# Fitting a helical minibinder to an ArsR-type domain

The binding site on this bacterial HTH arsR-type domain-containing protein mixes aromatic and aliphatic side chains with charged ones along a mostly helical surface. A binder must cover the nonpolar groups while leaving the polar ones with either water or a suitable partner.

Target sequence: MSETVDVFSALANPTRRELLRLLLDGPRPVQELADHFDLRRPSVSEHLRVLKDAGLVGEQREGRQRYYRLRAAPLREVSDWLTPYEQFWRGRLSAFGELLDERES

Starting 90-residue minibinder: PTFPEELAEILDKDIIAPLYNMLLEQVKKEPGEKTKIRMKTIFDIQRELYLRDLRSTLEEHGKGEHADEVVSLADKHWKKHLAMLKKALQ

The two are predicted to dock like this:
């Protein structure tokens, strides 16, 4: 029985976060994902394995192609953890924007 | 200090340093390796979103000619706090 990979550990790497962004619009074959990065295909495949083990992507074979799709359910936990920090800085950034309107430079 | 430097100091004082302190307080409340990994991951994710929104805010409020420099300076402050977080979490 495989151990579930922690979602936050899976998201610690910016390449893995970008892979998830690419999947927002629907499933993609692994070659298309690999072409996006200046990385070798085995490195992209290893990142996808980490994401799959964390429950963040699903893998599906269609013919000779392997497709990956986003599985968003574990992202709810991440969103719940991020929300207080995000609300804090977004509120302060809005106030900063108002400050900019008062500055003449 | 230049205008971009002044803006970056405001951003550090009002946003970046307090955010770092919020994360550090969470580690003190729930010590452990799992919390450390999560807080570092959260700080890194928030950096990415923050810098993008900072650039948009500068552009939307007529400071687009300063955006590259302000974002770069703000990112230096962010990276400083990330390094401090990593040391605090050893």
């Amino acid at each position: 029985m495989s151990e579930t990979v922690d979602v936050f550990s899976a998201l610690a790497n910016p390449t893995r976060r970008e892979l998830l962004r690419l999947l927002l619009d629907g499933p993609r074959p692994v070659q298309e994902l690999a072409d996006h990065f200046d990385l070798r295909r085995p490195s992209v495949s290893e990142h996808l394995r980490v994401l799959k083990d964390a429950g963040l992507v699903g893998e599906q074979r269609e013919g000779r192609q392997r497709y990956y799709r986003l599985r968003a359910a574990p992202l709810r936990e991440v969103s719940d953890w991020l929300t207080p920090y995000e609300q804090f800085w977004r509120g302060r950034l809005s106030a900063f924007g108002e400050l900019l309107d008062e500055r003449e430079s | 200090p230049t205008f971009p430097e002044e803006l970056a100091e405001i951003l550090d004082k009002d946003i970046i340093a307090p955010l770092y302190n919020m994360l550090l307080e969470q580690v003190k409340k729930e010590p452990g390796e799992k919390t450390k990994i999560r807080m570092k991951t959260i700080f890194d994710i928030q950096r990415e979103l923050y810098l993008r929104d900072l650039r948009s805010t500068l552009e939307e409020h007529g400071k687009g000619e300063h955006a590259d420099e302000v974002v770069s300076l703000a990112d230096k402050h962010w990276k400083k706090h990330l390094a401090m977080l990593k040391k605090a979490l050893q």

All structures and binding effects here are computed, so they are plausible estimates rather than measurements. Each step compares one binder mutation with the parent, the best design so far, and the mutation carries forward only if it outperforms that parent.

## P1→M

P1→M leaves predicted binding essentially unchanged. Neither proline nor methionine makes a lasting target contact from the binder's N-terminal loop, and the parent keeps P1.

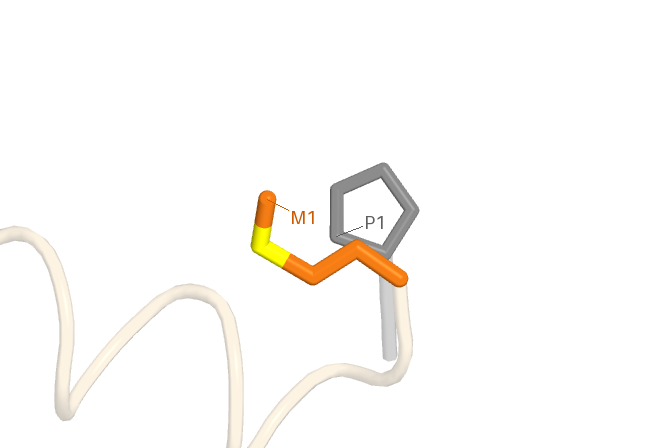
P1→M, with the old side chain gray and the new one orange; target residues, blue in other close-ups, are too distant to appear. Each close-up shows one of several predicted models, with close polar atoms joined by dashes; the text goes by what most predictions agree on, which may be fewer bonds.

## Q46→A

Q46→A outperforms the parent in silico. In binder helix 2, glutamine lies against target L82, Y85 and E86 and hydrogen-bonds to W89, whereas alanine touches only W89. Binder L19 now reaches target W89, binder D53 trades packing for a hydrogen bond to that ring, and binder Y50 replaces T57 against target L93. The smaller side chain may let its neighbors settle around the tryptophan. This variant becomes the parent.

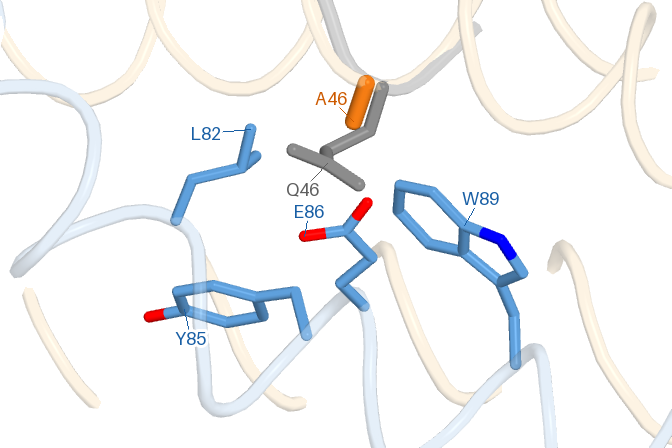
Q46→A with target L82, Y85, E86 and W89.

## Y50→D

Y50→D performs on a par with the parent in silico and is not adopted. Tyrosine on helix 2 touches target W89 and L93, while aspartate retains only W89. The aromatic ring therefore appears dispensable here.

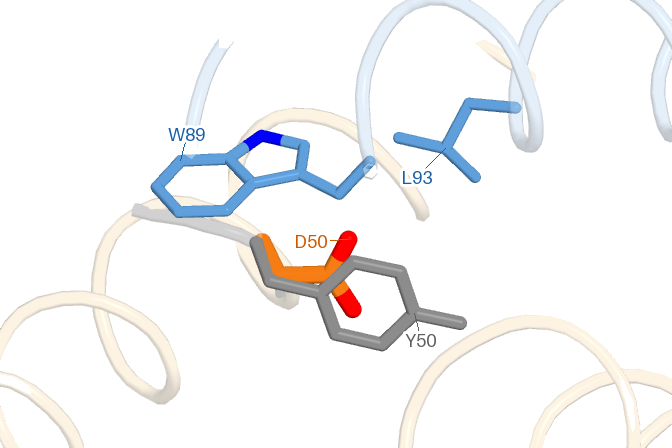
Y50→D beside target W89 and L93.

## L23→Y

With L23→Y, predicted binding holds steady. Both side chains reach target Y85 from helix 1, and the added ring finds no new partner, so leucine stays.

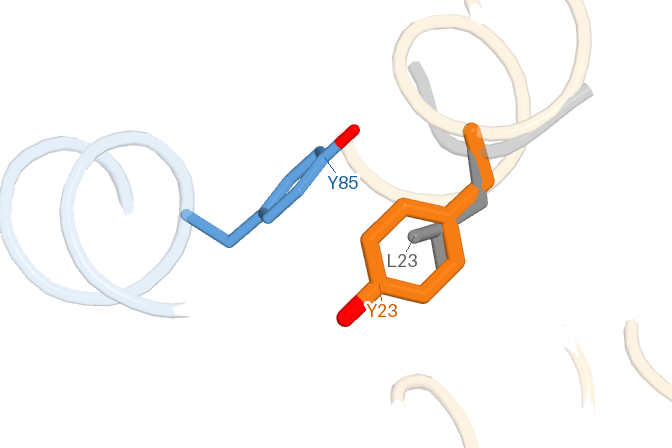
L23→Y next to target Y85.

## L7→M

L7→M is predicted to have little effect on binding. Methionine preserves this helix 1 position's contacts with target F96 and L100 and extends to L99. The wider reach brings no evident advantage, and L7 remains.

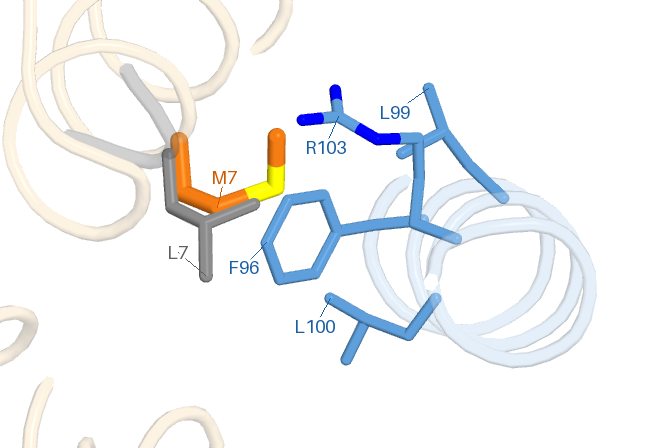
L7→M among target F96, L99, L100 and R103.

## T41→N

T41→N underperforms in silico and is set aside. Threonine on helix 2 hydrogen-bonds to the backbone of target F8 and rests against F8 and L11. Asparagine instead bonds to target S9 and touches F8 and A12, while binder D44 and I45 lose hold of target R17. The longer amide apparently cannot reproduce the hydroxyl's geometry.

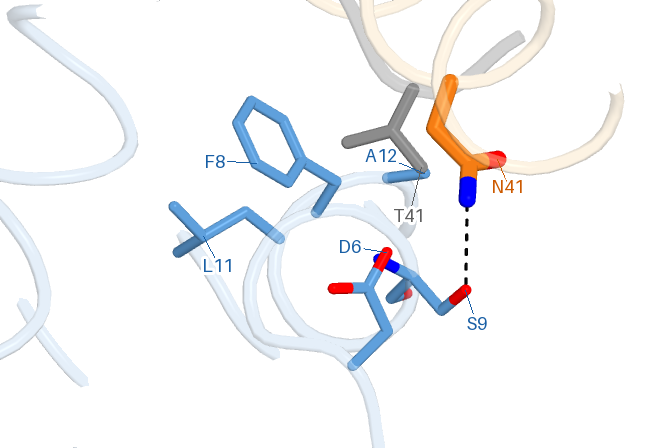
T41→N with target D6, F8, S9, L11 and A12.

## T41→F

T41→F is predicted to diminish binding. Phenylalanine maintains packing with target F8 and L11 and adds V78, but its side chain cannot hydrogen-bond to the backbone. Binder D44 and E48 also lose their salt bridges to target R17. Extra nonpolar surface seems a poor exchange for these polar links, and T41 is retained.

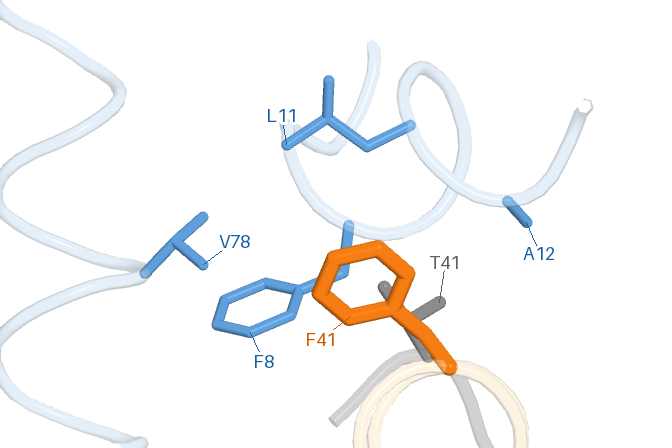
T41→F near target F8, L11, A12 and V78.

## L11→M

L11→M roughly matches the parent in silico and is not kept. Either residue meets target F96 from helix 1, suggesting that similarly sized nonpolar chains are interchangeable here. Elsewhere, binder K63 gains contact with target S105, and binder I10 leaves target L99.

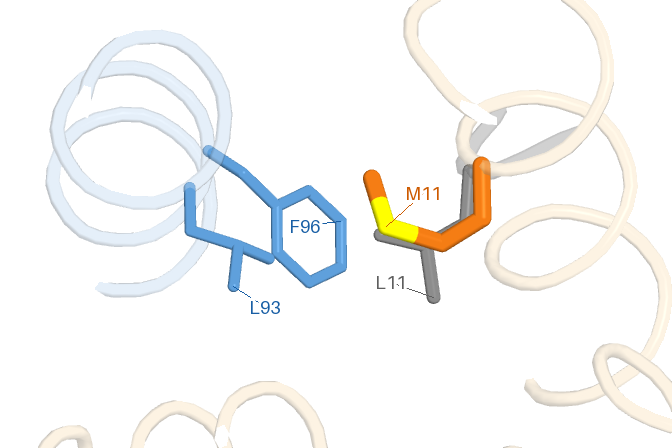
L11→M beside target L93 and F96.

## L54→Y

L54→Y is predicted to diminish binding sharply, so leucine stays. This helix 2 position switches its contact from target F96 to L93. Binder L49 also separates from target W89, and binder D53 loses its salt bridge to target R90. The larger, rigid ring probably fits poorly and disturbs this stretch of the interface.

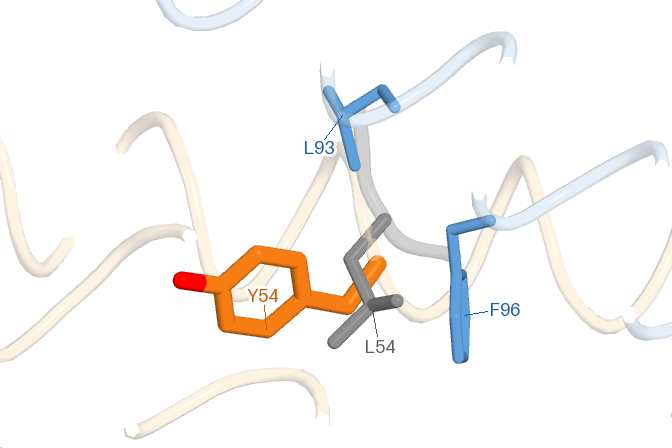
L54→Y with target L93 and F96.

## R38→L

The R38→L variant underperforms the parent in silico and is dropped. Arginine on helix 2 lies against target F8 and forms a salt bridge with E77, whereas leucine preserves only the packing. Losing the charge pair is a plausible cause, which a new contact between binder K34 and target V5 does not offset.

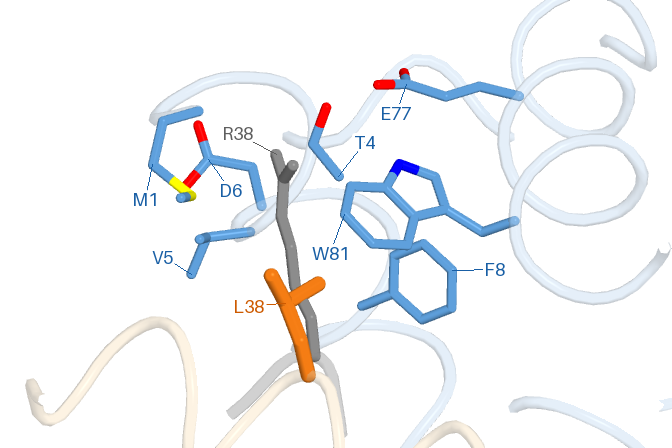
R38→L amid target residues including V5, D6, F8, E77 and W81.

## L23→I

L23→I is predicted to boost binding. Isoleucine touches target Y85 just as leucine does, so its own contacts do not explain the gain. Elsewhere, binder I37 meets target F8, binder M39 meets target Y85, and binder K63 bonds to the backbone of target S105, although binder R38 releases target E77. The altered branching may subtly reseat the helices. I23 joins A46 in the new parent.

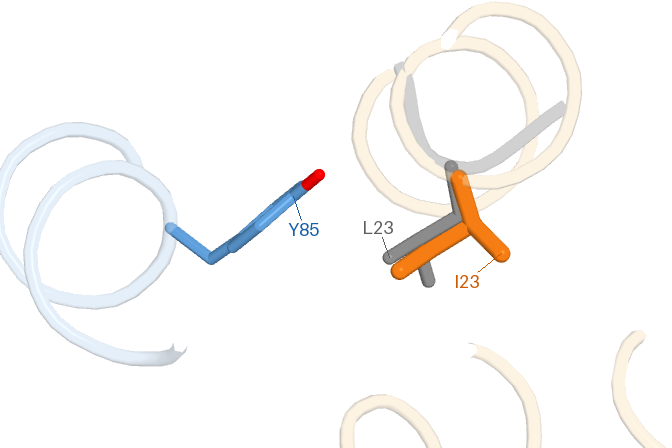
L23→I alongside target Y85.

## R38→I

R38→I makes no appreciable difference in silico, and arginine is retained. Isoleucine keeps the contacts with target F8 and W81 and adds T4. This parent already lacks the salt bridge to target E77, which may explain the contrast with R38→L, although both the parent and the substituted residue differ.

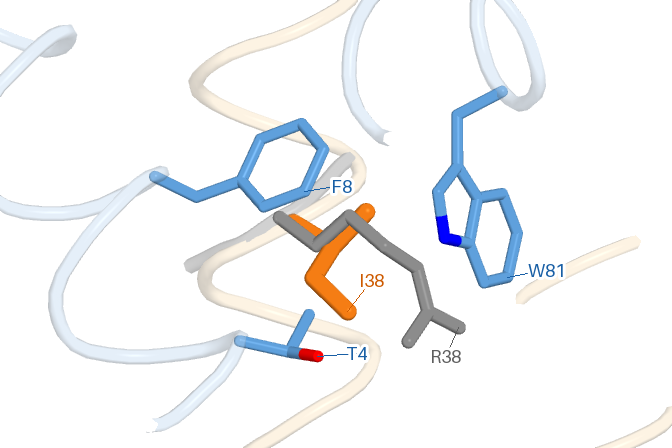
R38→I with target T4, F8 and W81.

## T57→M

Predicted binding stays level with T57→M, which is not adopted. Threonine on helix 2 only grazes the target, while methionine lies across target L93, G97 and L100. Binder L7, however, loses target F96 and L100, so packing seems to be redistributed more than strengthened.

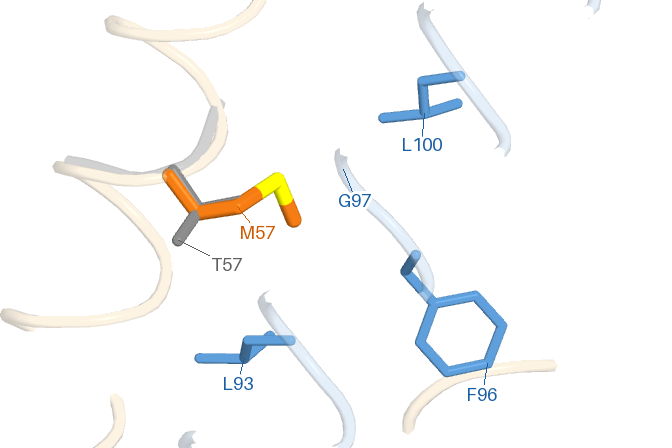
T57→M facing target L93, F96, G97 and L100.

## D14→Q

D14→Q is about neutral in silico, and D14 stays. The hydrogen bond from this helix 1 position to target R92 persists. It uses the binder's backbone, which may be why the side chain's charge matters little.

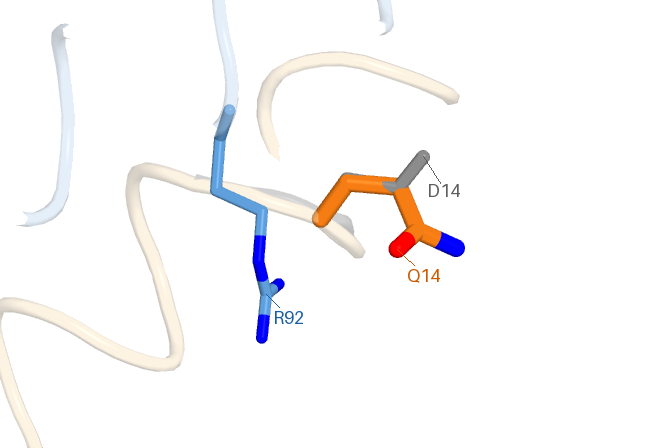
D14→Q near target R92.

## A46→I

A46→I underperforms in silico, so alanine remains. Isoleucine keeps the contact with target W89 and adds L82 and Y85, both of which glutamine also reaches. Meanwhile, binder I37 loses target F8. Both larger residues touch more of the target yet fare worse than alanine, suggesting that bulk here hinders the surrounding fit.

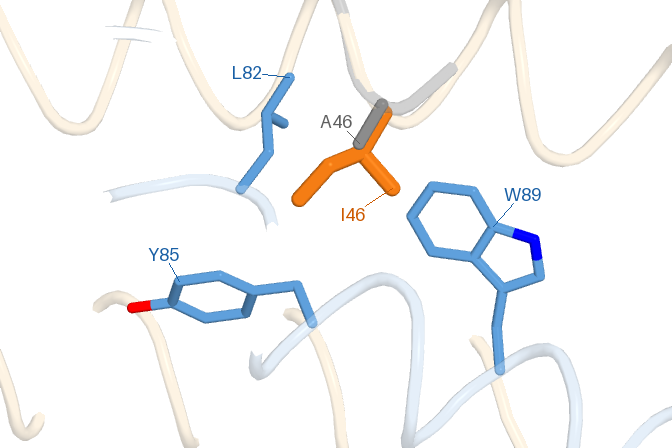
A46→I among target L82, Y85 and W89.

## Q26→W

Q26→W underperforms by a wide margin in silico and is discarded. Both residues contact target W81 from helix 1. With tryptophan, binder R38 leaves W81 for salt bridges to target D6 and E77, and binder I37 loses target F8 and S9. The indole may crowd this region, though the contacts alone do not explain the size of the drop.

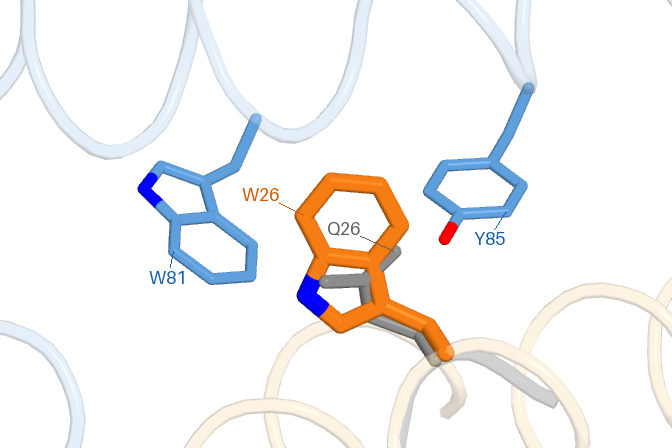
Q26→W beside target W81 and Y85.

## T41→V

T41→V is predicted to diminish binding, and the parent keeps threonine. Valine has nearly the same shape and still touches target F8, L11 and A12, but lacks the hydroxyl that bonds to the F8 backbone. Asparagine and phenylalanine also forfeit that bond, making it the likeliest reason for threonine's advantage.

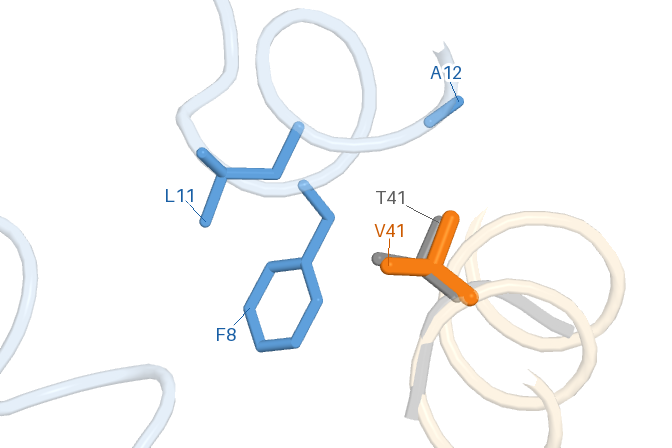
T41→V with target F8, L11 and A12.

## H61→A

With H61→A, the design underperforms in silico, so histidine stays. From helix 2, it nestles against target G97, L100 and D101 and hydrogen-bonds to D101 and the G97 backbone. Alanine holds no stable contact, and the salt bridge from binder E6 to target R103 also disappears. Histidine appears to secure the target's C-terminal end.

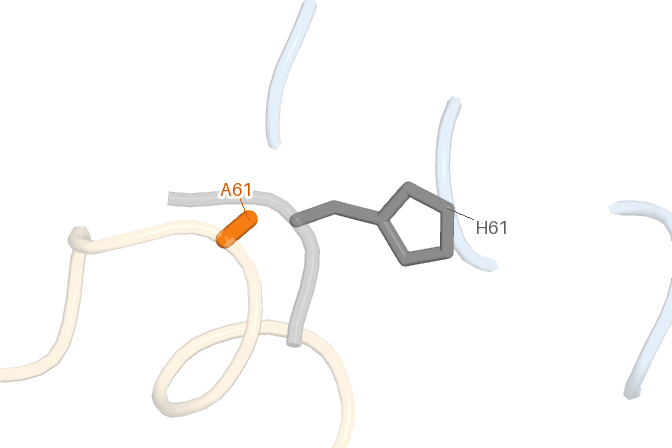
H61→A, with the old binder laid onto the new pose and no target residue near enough to draw.

## D53→P

D53→P is predicted to diminish binding and is not carried forward. Aspartate hydrogen-bonds to target W89 and pairs with R90, despite the nearby negative charge of E86. Proline merely touches W89, while binder A46 and L49 lose that ring and binder Y50 loses target L93. Lacking a backbone NH, proline may also distort helix 2.

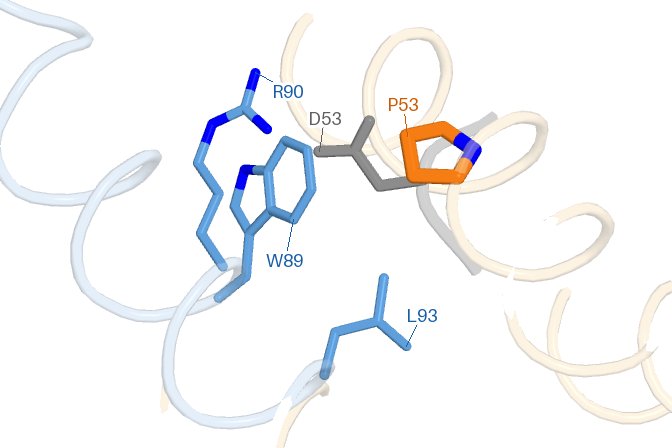
D53→P near target W89, R90 and L93.

## Q46→A/L23→I

The best design overall carries Q46→A/L23→I and far outperforms the starting minibinder in silico, with a confidently predicted interface.

Final sequence: PTFPEELAEILDKDIIAPLYNMILEQVKKEPGEKTKIRMKTIFDIARELYLRDLRSTLEEHGKGEHADEVVSLADKHWKKHLAMLKKALQ

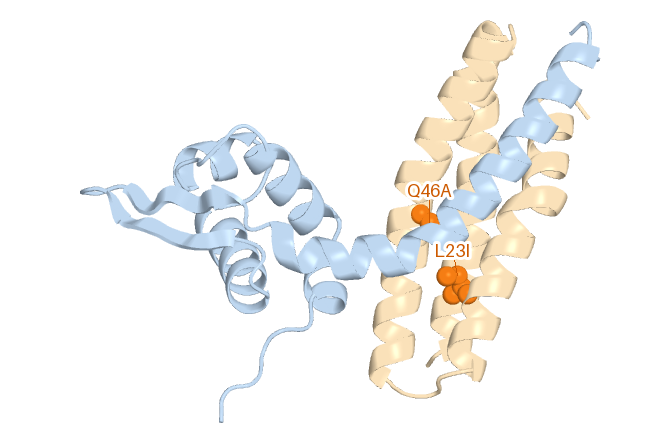
The whole final complex, with the target pale blue, the binder pale orange and the side chains of binder I23 and A46 as orange spheres.

The predictions favor a nonpolar binder face fitted around the target's aromatic rings. Binder I37, M39 and I42 together cover target F8, W81 and Y85, and binder L19, M22 and I23 also gather around Y85, with isoleucine preferred over leucine or tyrosine at position 23. Binder I15, A46 and L49 meet target W89, while binder L7, L11, L54 and L58 meet target F96. Many of these roles rest on modelled contacts alone.

The favored polar groups on the binder are a threonine hydroxyl at 41 for the target F8 backbone and a histidine at 61 for target G97 and D101. Binder D44, E48 and D53 supply acidic partners for target arginines. Binder positions 1, 7, 11, 14, 50 and 57 tolerate the substitutions tried, and position 38 gives mixed results.

For predicted binding, position 46 is best kept small, and the changes to avoid are tryptophan at 26, tyrosine at 54, proline at 53, and removal of the hydrogen-bonding groups at 41 and 61. A side chain that touches more of this target is not necessarily favored, and its effect on neighboring contacts seems to matter as much as its own.